# Substitutions in a nanobody directed at an IclR-ED domain-containing protein

Target, an IclR-ED domain-containing protein from Propionibacterium sp.: MPVTAGVGDRFPASVTAVGVALLAELDDEDIIQLYDGVRQLPRWSPRSTADLPGLLRKLHQTREAGYAIDDGETYYGVFAYGLVVHRAGNHTQDFSMSVSLLREDATPKRRAQALEELVSVRDALEAGNDLR

Starting nanobody, numbered sequentially along its chain: DVQLVESGGGLVQAGGSLGLSCAASGTIAKNSNVGWYRQAPGKQREMVATSSIKGSINYADSAKGRFTISRDNAKNTVYLQMNSLKPEDTAVYYCNYQPIGVYGSLGDYWGQGTQVTVSS

Predicted structure:
């Protein structure tokens, strides 16, 4: 039985790693249309992206890198990477996933390890391999 | 909120064709992963065809060469053209839209289903 879930969207896409990763799938023209009439983006922390020009820059960076960064932008004390997995099996379409760290623990080494693990899982899922 | 209106189901003889359509409210089709799924009695729902935002199209093995998914973003509608129908294609067919929006997750909207019955 399919389940429609509109509940739980209390996180604006512009502040979270998973939301930014999803938005980066769209072209700038589509982003501009999606945010038509929106002057200010939700500010959940002092580091949240504040406006559409800032979001477009962040999305450009996200597309170039292949992953999104949430560096205290949802919750000041949390760092996260996010990315999209394309076509992960017969019964699913695209989805996004993330890995989070406490910002105080997110040294360059731990960030690199977390990203490597996330990318490895993405690559395995896109290749159709089971996770190990 | 998104409303989906499916149409085109019905009874057809083996070897025949049907076209299904699924119109969504608003302008979400361009920003959506879309798909057609089906469920025969006593079986699990299975993917038939999908079309991603980036233009990737996938078909179940049972559908390849016979079914074609397409979309018309201007009409906010997705289609499934089904040719060379077989009795084993008999099922309730569901459309699915997964839009990217201003919220932090994909939407996940399903039609109520349209019955396709293929007689021998």
């Amino acid at each position: 039985m399919p389940v429609t879930a509109g509940v739980g969207d209390r996180f604006p896409a512009s502040v979270t790693a998973v939301g930014v990763a999803l938005l980066a799938e769209l072209d700038d023209e589509d982003i501009i249309q999606l945010y038509d009439g929106v002057r200010q983006l939700p500010r959940w922390s002092p580091r949240s992206t504040a406006d559409l020009p800032g979001l477009l820059r962040k999305l450009h960076q996200t597309r170039e890198a292949g992953y999104a960064i949430d560096d205290g932008e949802t919750y000041y004390g949390v760092f996260a990477y996010g990315l999209v997995v394309h076509r992960a099996g017969n019964h699913t379409q695209d989805f996004s996933m993330s890995v989070s760290l406490l910002r105080e623990d997110a040294t360059p080494k731990r960030r690199a390890q977390a990203l490597e693990e996330l990318v490895s899982v993405r690559d395995a899922l896109e290749a159709g391999n089971d996770l190990r | 909120d998104v409303q989906l209106v499916e149409s085109g189901g019905g009874l057809v003889q083996a070897g025949g064709s049907l076209g299904l359509s699924c119109a969504a409210s608003g302008t979400i089709a361009k920003n959506s992963n879309v798909g057609w799924y089906r469920q025969a009695p006593g079986k699990q729902r299975e993917m038939v065809a999908t079309s991603s935002i980036k233009g990737s199209i996938n078909y179940a093995d049972s559908a390849k060469g016979r079914f074609t998914i397409s979309r018309d973003n201007a009409k906010n509608t997705v289609y499934l053209q089904m040719n060379s129908l077989k009795p084993e294609d008999t099922a309730v067919y569901y459309c699915n839209y997964q839009p990217i929006g201003v919220y932090g997750s994909l939407g996940d909207y399903w039609g109520q289903g349209t019955q396709v019955t293929v007689s021998s």

All structures and binding outcomes here are computed, not measured.

## 1. N58S and V102P

The starting nanobody is the first template, the design to beat. Its N58 (CDR2) has no steady target contact, while V102 (CDR3) lies against target L34 and Y35 and forms a backbone hydrogen bond with target A13. N58S with V102P is predicted to reduce affinity sharply. No reliable binding mode emerges, and neither substitution can be singled out. The template stays.

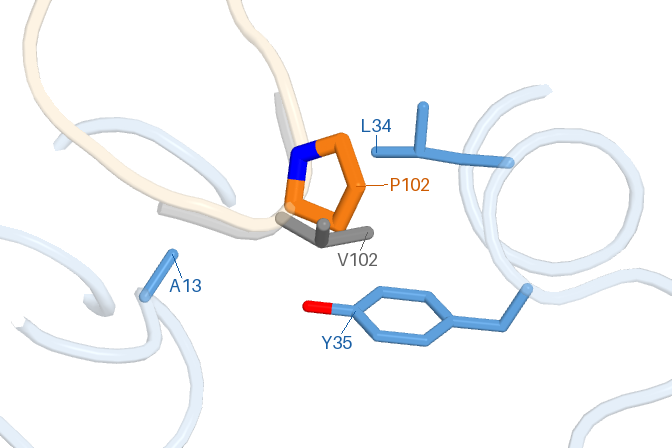
V102P beside target A13, L34 and Y35, with the old side chain gray, the new one orange and target residues blue. Throughout, dashed lines are the polar contacts of just the one model drawn; the text follows the consensus of the predictions, so the two can differ.

## 2. G101P and Y109G

In CDR3, G101 grazes target A13, L23 and L34, and Y109 makes no lasting contact. In this binder, G101P with Y109G greatly reduces predicted binding. The complex cannot be modelled reliably, perhaps because proline restricts a backbone that needs glycine's freedom. Both are discarded.

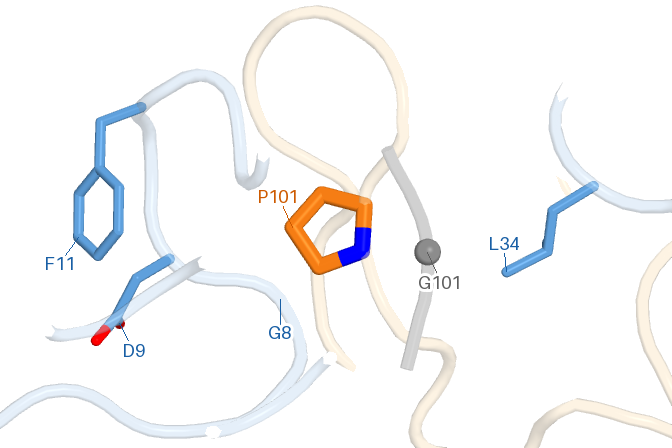
G101P near target D9, F11 and L34.

## 3. G101Y and Y103R

Binder G101 sits close to target A13, L23 and L34, while Y103 (CDR3) brushes target D9, F11, P12 and A13. G101Y with Y103R pushes predicted binding steeply downward. No dependable complex forms. Tyrosine may not fit where glycine sat, although the arginine could also contribute. The template stands.

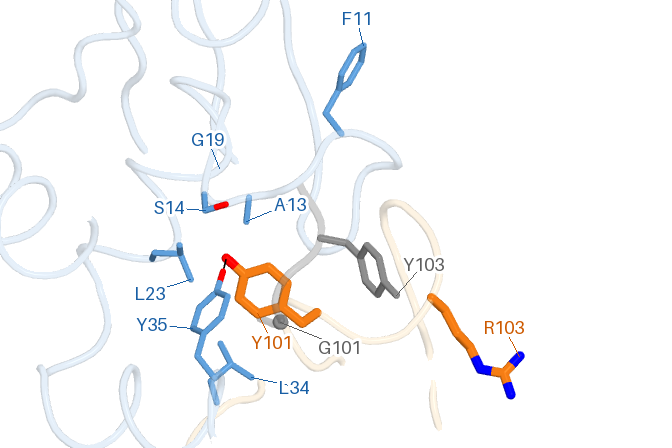
G101Y and Y103R among target F11, A13, L23 and L34.

## 4. N33D and G101L

Binder N33 (CDR1) only skims target D94, and G101 skims target A13, L23 and L34. With N33D and G101L, the binder is expected to bind far worse. Its placement becomes uncertain, plausibly through repulsion from target D94, crowding by leucine, or both. Neither is kept.

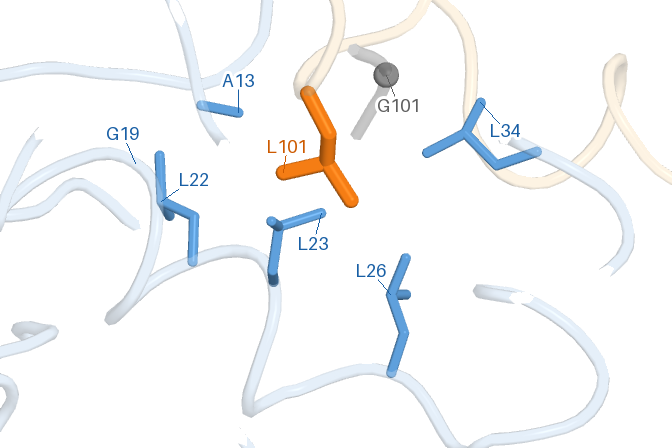
G101L near target A13, L23 and L34.

## 5. G104D and D108Y

In CDR3, G104 forms a backbone hydrogen bond with target F11, and D108 has no steady contact. Compared with the template, G104D with D108Y is predicted to enhance affinity.

D104 keeps the backbone bond, rests against target F11, T16 and V18, and hydrogen-bonds to target T16. Y108 gains no steady contact. Binder N33 now bonds to the backbone of target D94, while binder Q98 loses its packing against target Q93. Aspartate's added anchoring is a likely benefit, though it is not tested alone. This candidate becomes the template.

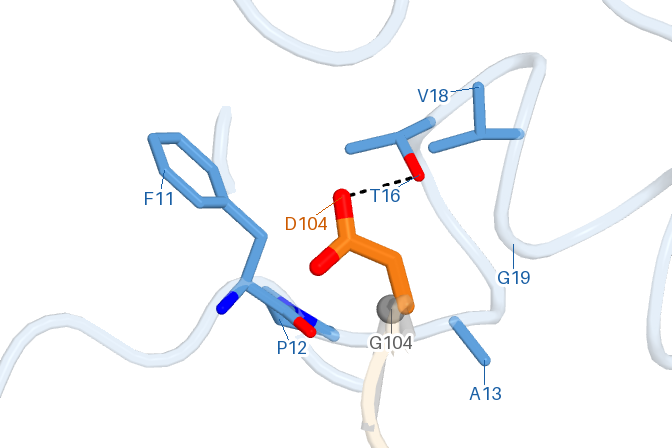
G104D beside target F11, T16 and V18.

## 6. D104G and S105L

Binder D104 engages target F11, T16 and V18, and S105 (CDR3) lightly touches target R10 and L22. In this binder, D104G with S105L severely reduces predicted binding. No credible arrangement is found. Glycine cannot supply the side-chain bond to target T16, but the starting design manages without it, so leucine may add to the damage. Both are dropped.

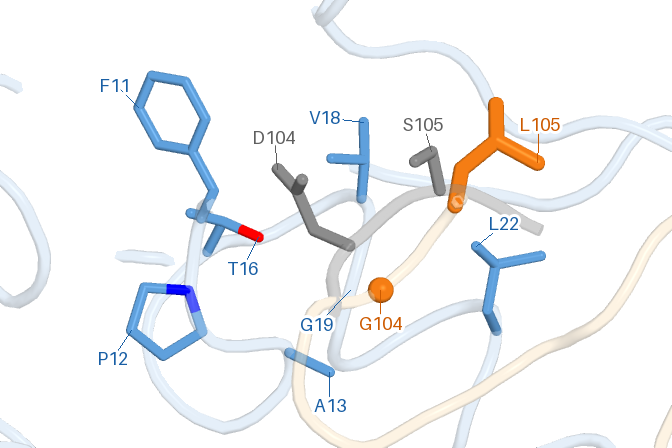
D104G and S105L near target F11, T16, V18 and L22.

## 7. Q98L and D104G

Binder Q98 (CDR3) hydrogen-bonds to target Q93, and D104 to target F11 and T16. Q98L with D104G drives computed binding far downward. The model offers no trustworthy complex, possibly because both polar side chains disappear together. The template is retained.

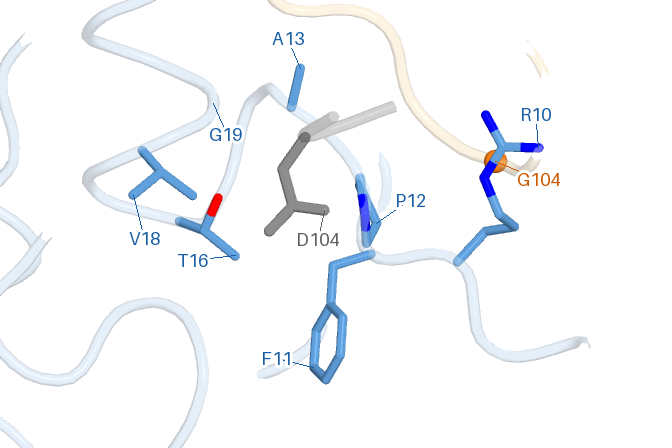
D104G near target F11, T16 and V18, with the variant laid onto the template's pose.

## 8. K30G and V34G

In CDR1, K30 forms a salt bridge with target D30, and V34 has a backbone hydrogen bond to target Q93. If K30G and V34G are made, the binder is predicted to bind much worse. Its position is unresolved. The charge pair is no longer possible, and the glycines may loosen the loop. Neither carries forward.

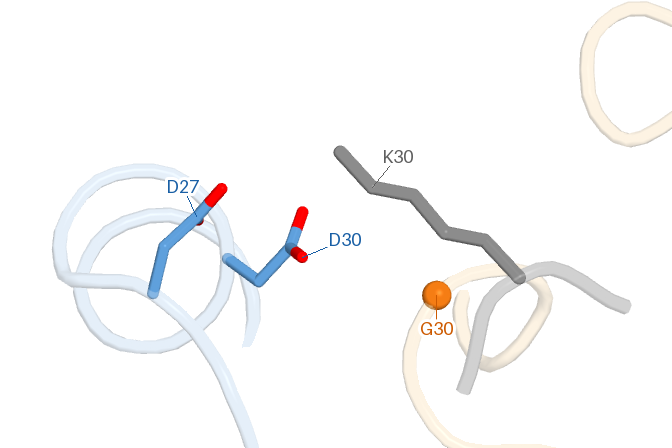
K30G near target D27 and D30, with the variant laid onto the template's pose.

## 9. V34H and Y103Q

Binder V34 has its backbone bond to target Q93, and Y103 leans on target R10. Relative to the template, V34H with Y103Q is predicted to reduce affinity greatly. No convincing complex results. Histidine may disturb the fold at a typically inward-facing position, and glutamine lacks a ring to lay against arginine. The template stays.

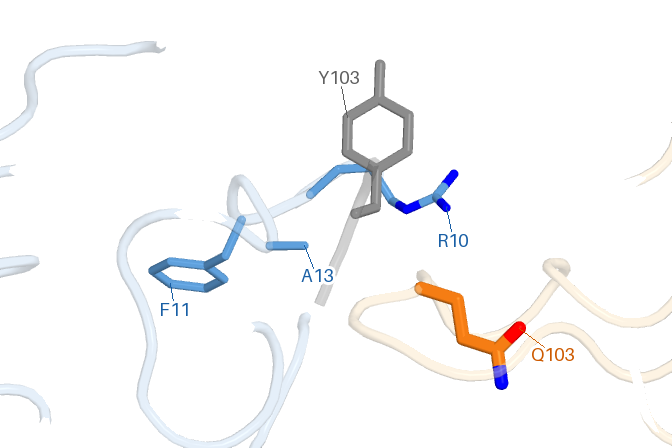
Y103Q near target R10, F11 and A13, with the variant laid onto the template's pose.

## 10. N31S and I53R

Binder N31 (CDR1) rests on target L26, and I53 (CDR2) grazes target D94. In this binder, N31S with I53R strongly reduces modelled binding. The binding mode is uncertain. A long, charged arginine may suit the surface near target L26 poorly, but serine's role is not separable. Both are discarded.

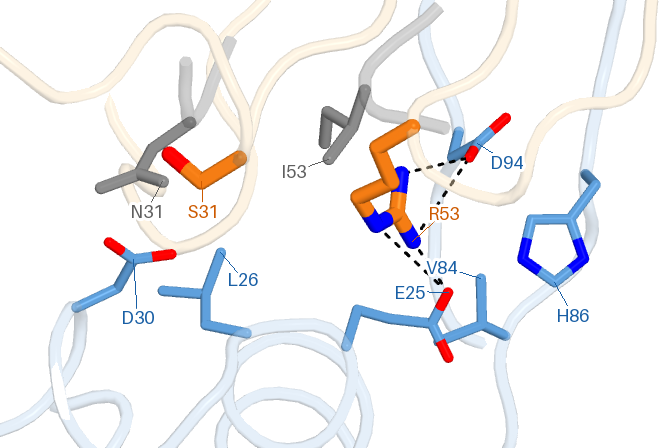
I53R and N31S near target E25, L26 and D94.

## 11. N31L and D104K

Binder N31 contacts target L26, while D104 contacts target F11, T16 and V18. N31L with D104K pushes predicted binding sharply downward. No reliable complex is obtained. Lysine is longer than aspartate and oppositely charged, so it probably cannot reproduce the fit at target T16. The template holds.

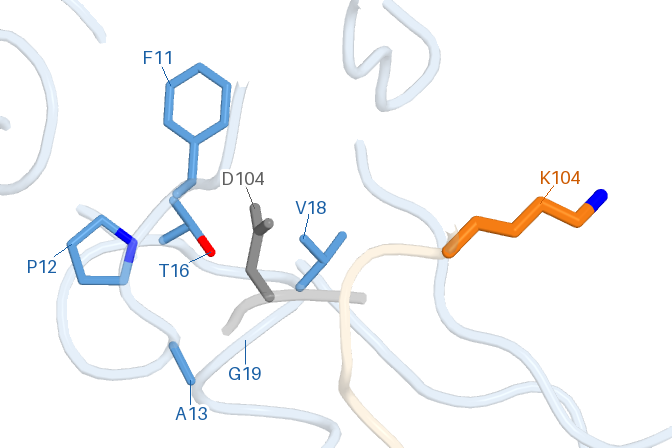
D104K near target F11, T16 and V18, with the variant laid onto the template's pose.

## 12. N31T and D104F

Again, binder N31 lies on target L26, and D104 bonds to target F11 and T16. With N31T and D104F, the binder is expected to bind worse.

T31 still touches target L26. F104 keeps the backbone bond and spreads over target F11, P12, A13, V18, G19 and L22, without bonding to target T16. The binder shifts: its Y37 and I53 gain contacts with target Q93 and L26, respectively, but its N33 loses target Q93 and D94, and its K54 loses a salt bridge to target E25. The extra hydrophobic contact apparently fails to repay these losses. Neither substitution is kept.

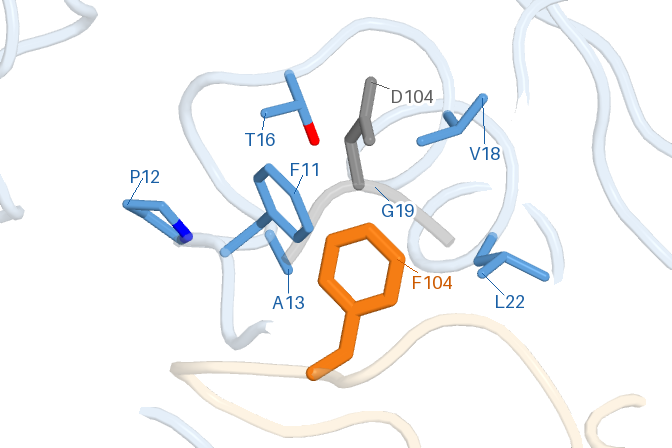
D104F among target F11, P12, V18 and L22, with the template laid onto the new pose.

## 13. N33K and T50N

Binder N33 touches target Q93 and D94, bonding to the latter's backbone, and T50 (CDR2) rests on target Q93. Compared with the template, N33K with T50N is predicted to enhance affinity.

K33 forms a salt bridge with target D94 and bonds to the backbone of target R87, while N50 only brushes target R87 and A88. The binder repositions, bringing its M47 onto target G89 and N90 and its I53 onto target L26. Binder V34, K54 and N58 lose interactions with target Q93, E25 and A88, respectively. The new charge pair plausibly helps, though credit cannot be divided. This candidate becomes the template.

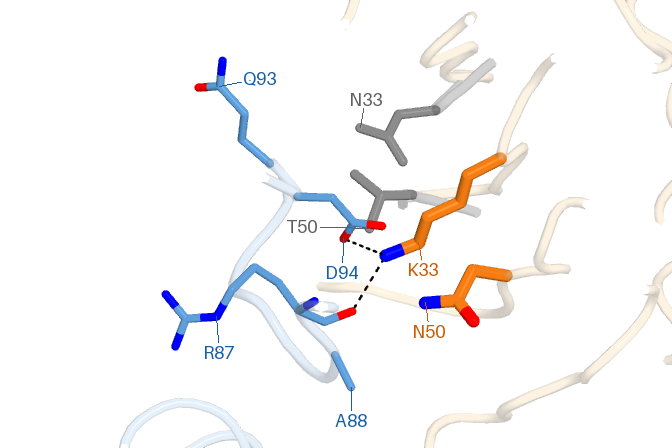
N33K and T50N near target R87, A88, Q93 and D94.

## 14. V102P and L106M

Binder V102 contacts target A13, L34 and Y35, and L106 (CDR3) contacts target L22 and D94. In this binder, V102P with L106M leaves predicted binding essentially unaltered. P102 retains the backbone bond to target A13 and the contact with target Y35, though not L34. M106 keeps leucine's partners. Proline is thus tolerated here, suggesting that candidate 1 suffered from N58S or its different background. The template stays.

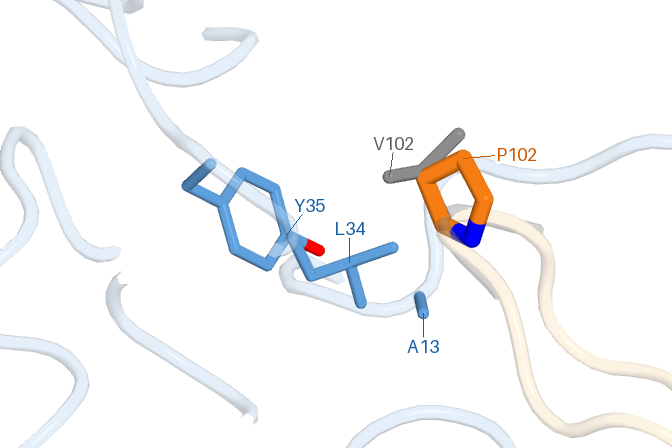
V102P beside target A13, L34 and Y35.

## 15. K30Y and G101M

Binder K30 pairs with target D30 and hydrogen-bonds to target Q33, while G101 grazes target A13, L23 and L34. K30Y with G101M sends predicted binding far downward. The binder cannot be placed reliably. Tyrosine lacks the positive charge, and methionine probably crowds the glycine site. Both are dropped.

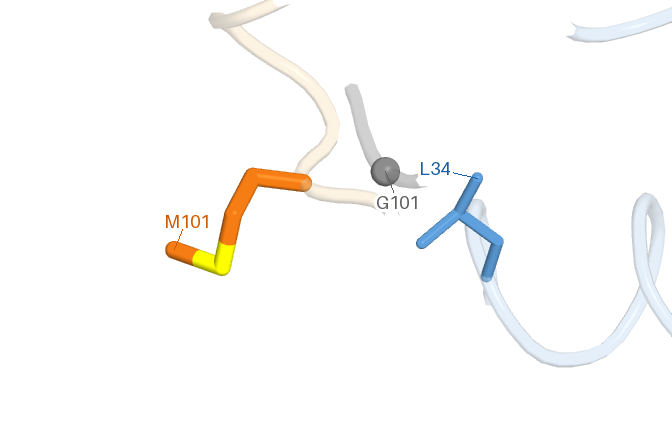
G101M beside target L34.

## 16. D104L and Y108S

Binder D104 holds target F11, T16 and V18, and Y108 now bonds to target T92 and lies against target Q93. If D104L and Y108S are made, the binder is predicted to bind far worse.

In a shifted complex, L104 rests on target L22 without the bonds to target F11 and T16, and S108 forms a backbone bond with target D94. Binder Y103 gains target P12, but binder K33, M47 and I53 lose interactions with target D94, N90 and L26, respectively. Losing the CDR3 anchors likely unsettles the wider interface. The template remains.

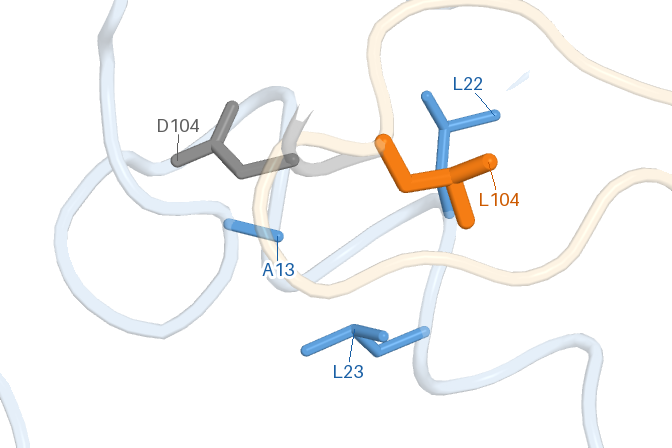
D104L near target A13, L22 and L23, with the template laid onto the new pose.

## 17. K30R and G101E

Binder K30 engages target D30 and Q33, and G101 lightly touches target A13, L23 and L34. Against the template, K30R with G101E is predicted to reduce affinity greatly. No dependable complex emerges. Because arginine preserves the charge, glutamate in a tight, nonpolar site is the likelier cause. Neither is adopted.

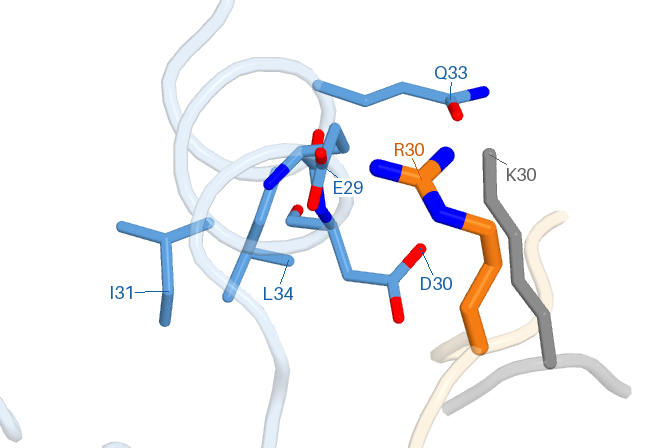
K30R near target E29, D30 and Q33, with the variant laid onto the template's pose.

## Final design and target preferences

Candidate 13 is the best overall, carrying N33K, T50N, G104D and D108Y. It has a confidently modelled interface and is predicted to bind far better than the start.

Final sequence: DVQLVESGGGLVQAGGSLGLSCAASGTIAKNSKVGWYRQAPGKQREMVANSSIKGSINYADSAKGRFTISRDNAKNTVYLQMNSLKPEDTAVYYCNYQPIGVYDSLGYYWGQGTQVTVSS

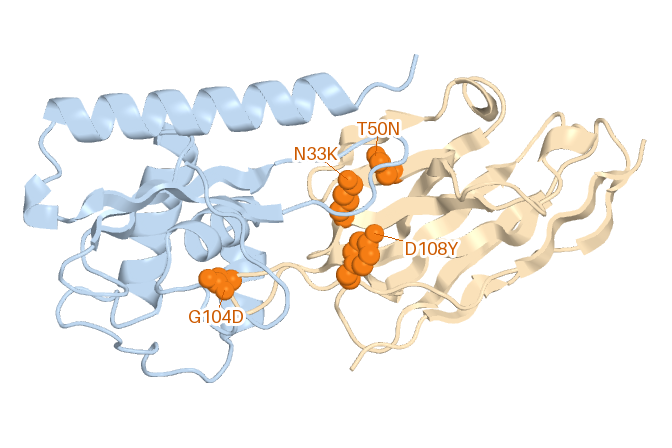
The final complex, with the target pale blue, the binder pale orange and side chains differing from the start as orange spheres.

The predictions favor a CDR3 that covers the target's helical surface with nonpolar side chains: I100 on target L22, L23 and L26, valine or proline at 102 on target Y35, and leucine or methionine at 106 on target L22. Backbone bonds from binder 102 and 104 to target A13 and F11 secure this loop. At 104, a short aspartate that bonds to target T16 is preferred.

Around this core, the models favor binder lysines at 30 and 33 opposite target D30 and D94, an aromatic Y103 against target R10, and hydrogen-bonding Q98 and Y108 along target T92 to D94. Binder N31 and I53 cover target L26, while framework Y37, M47 and W110 meet the target loop from G89 to T92.

The predictions argue against any side chain at binder 101, against glycine, lysine or bulky hydrophobic residues at 104, and against replacing binder K30, V34 or Y103. Because every candidate pairs two substitutions, these position-level preferences remain inferences.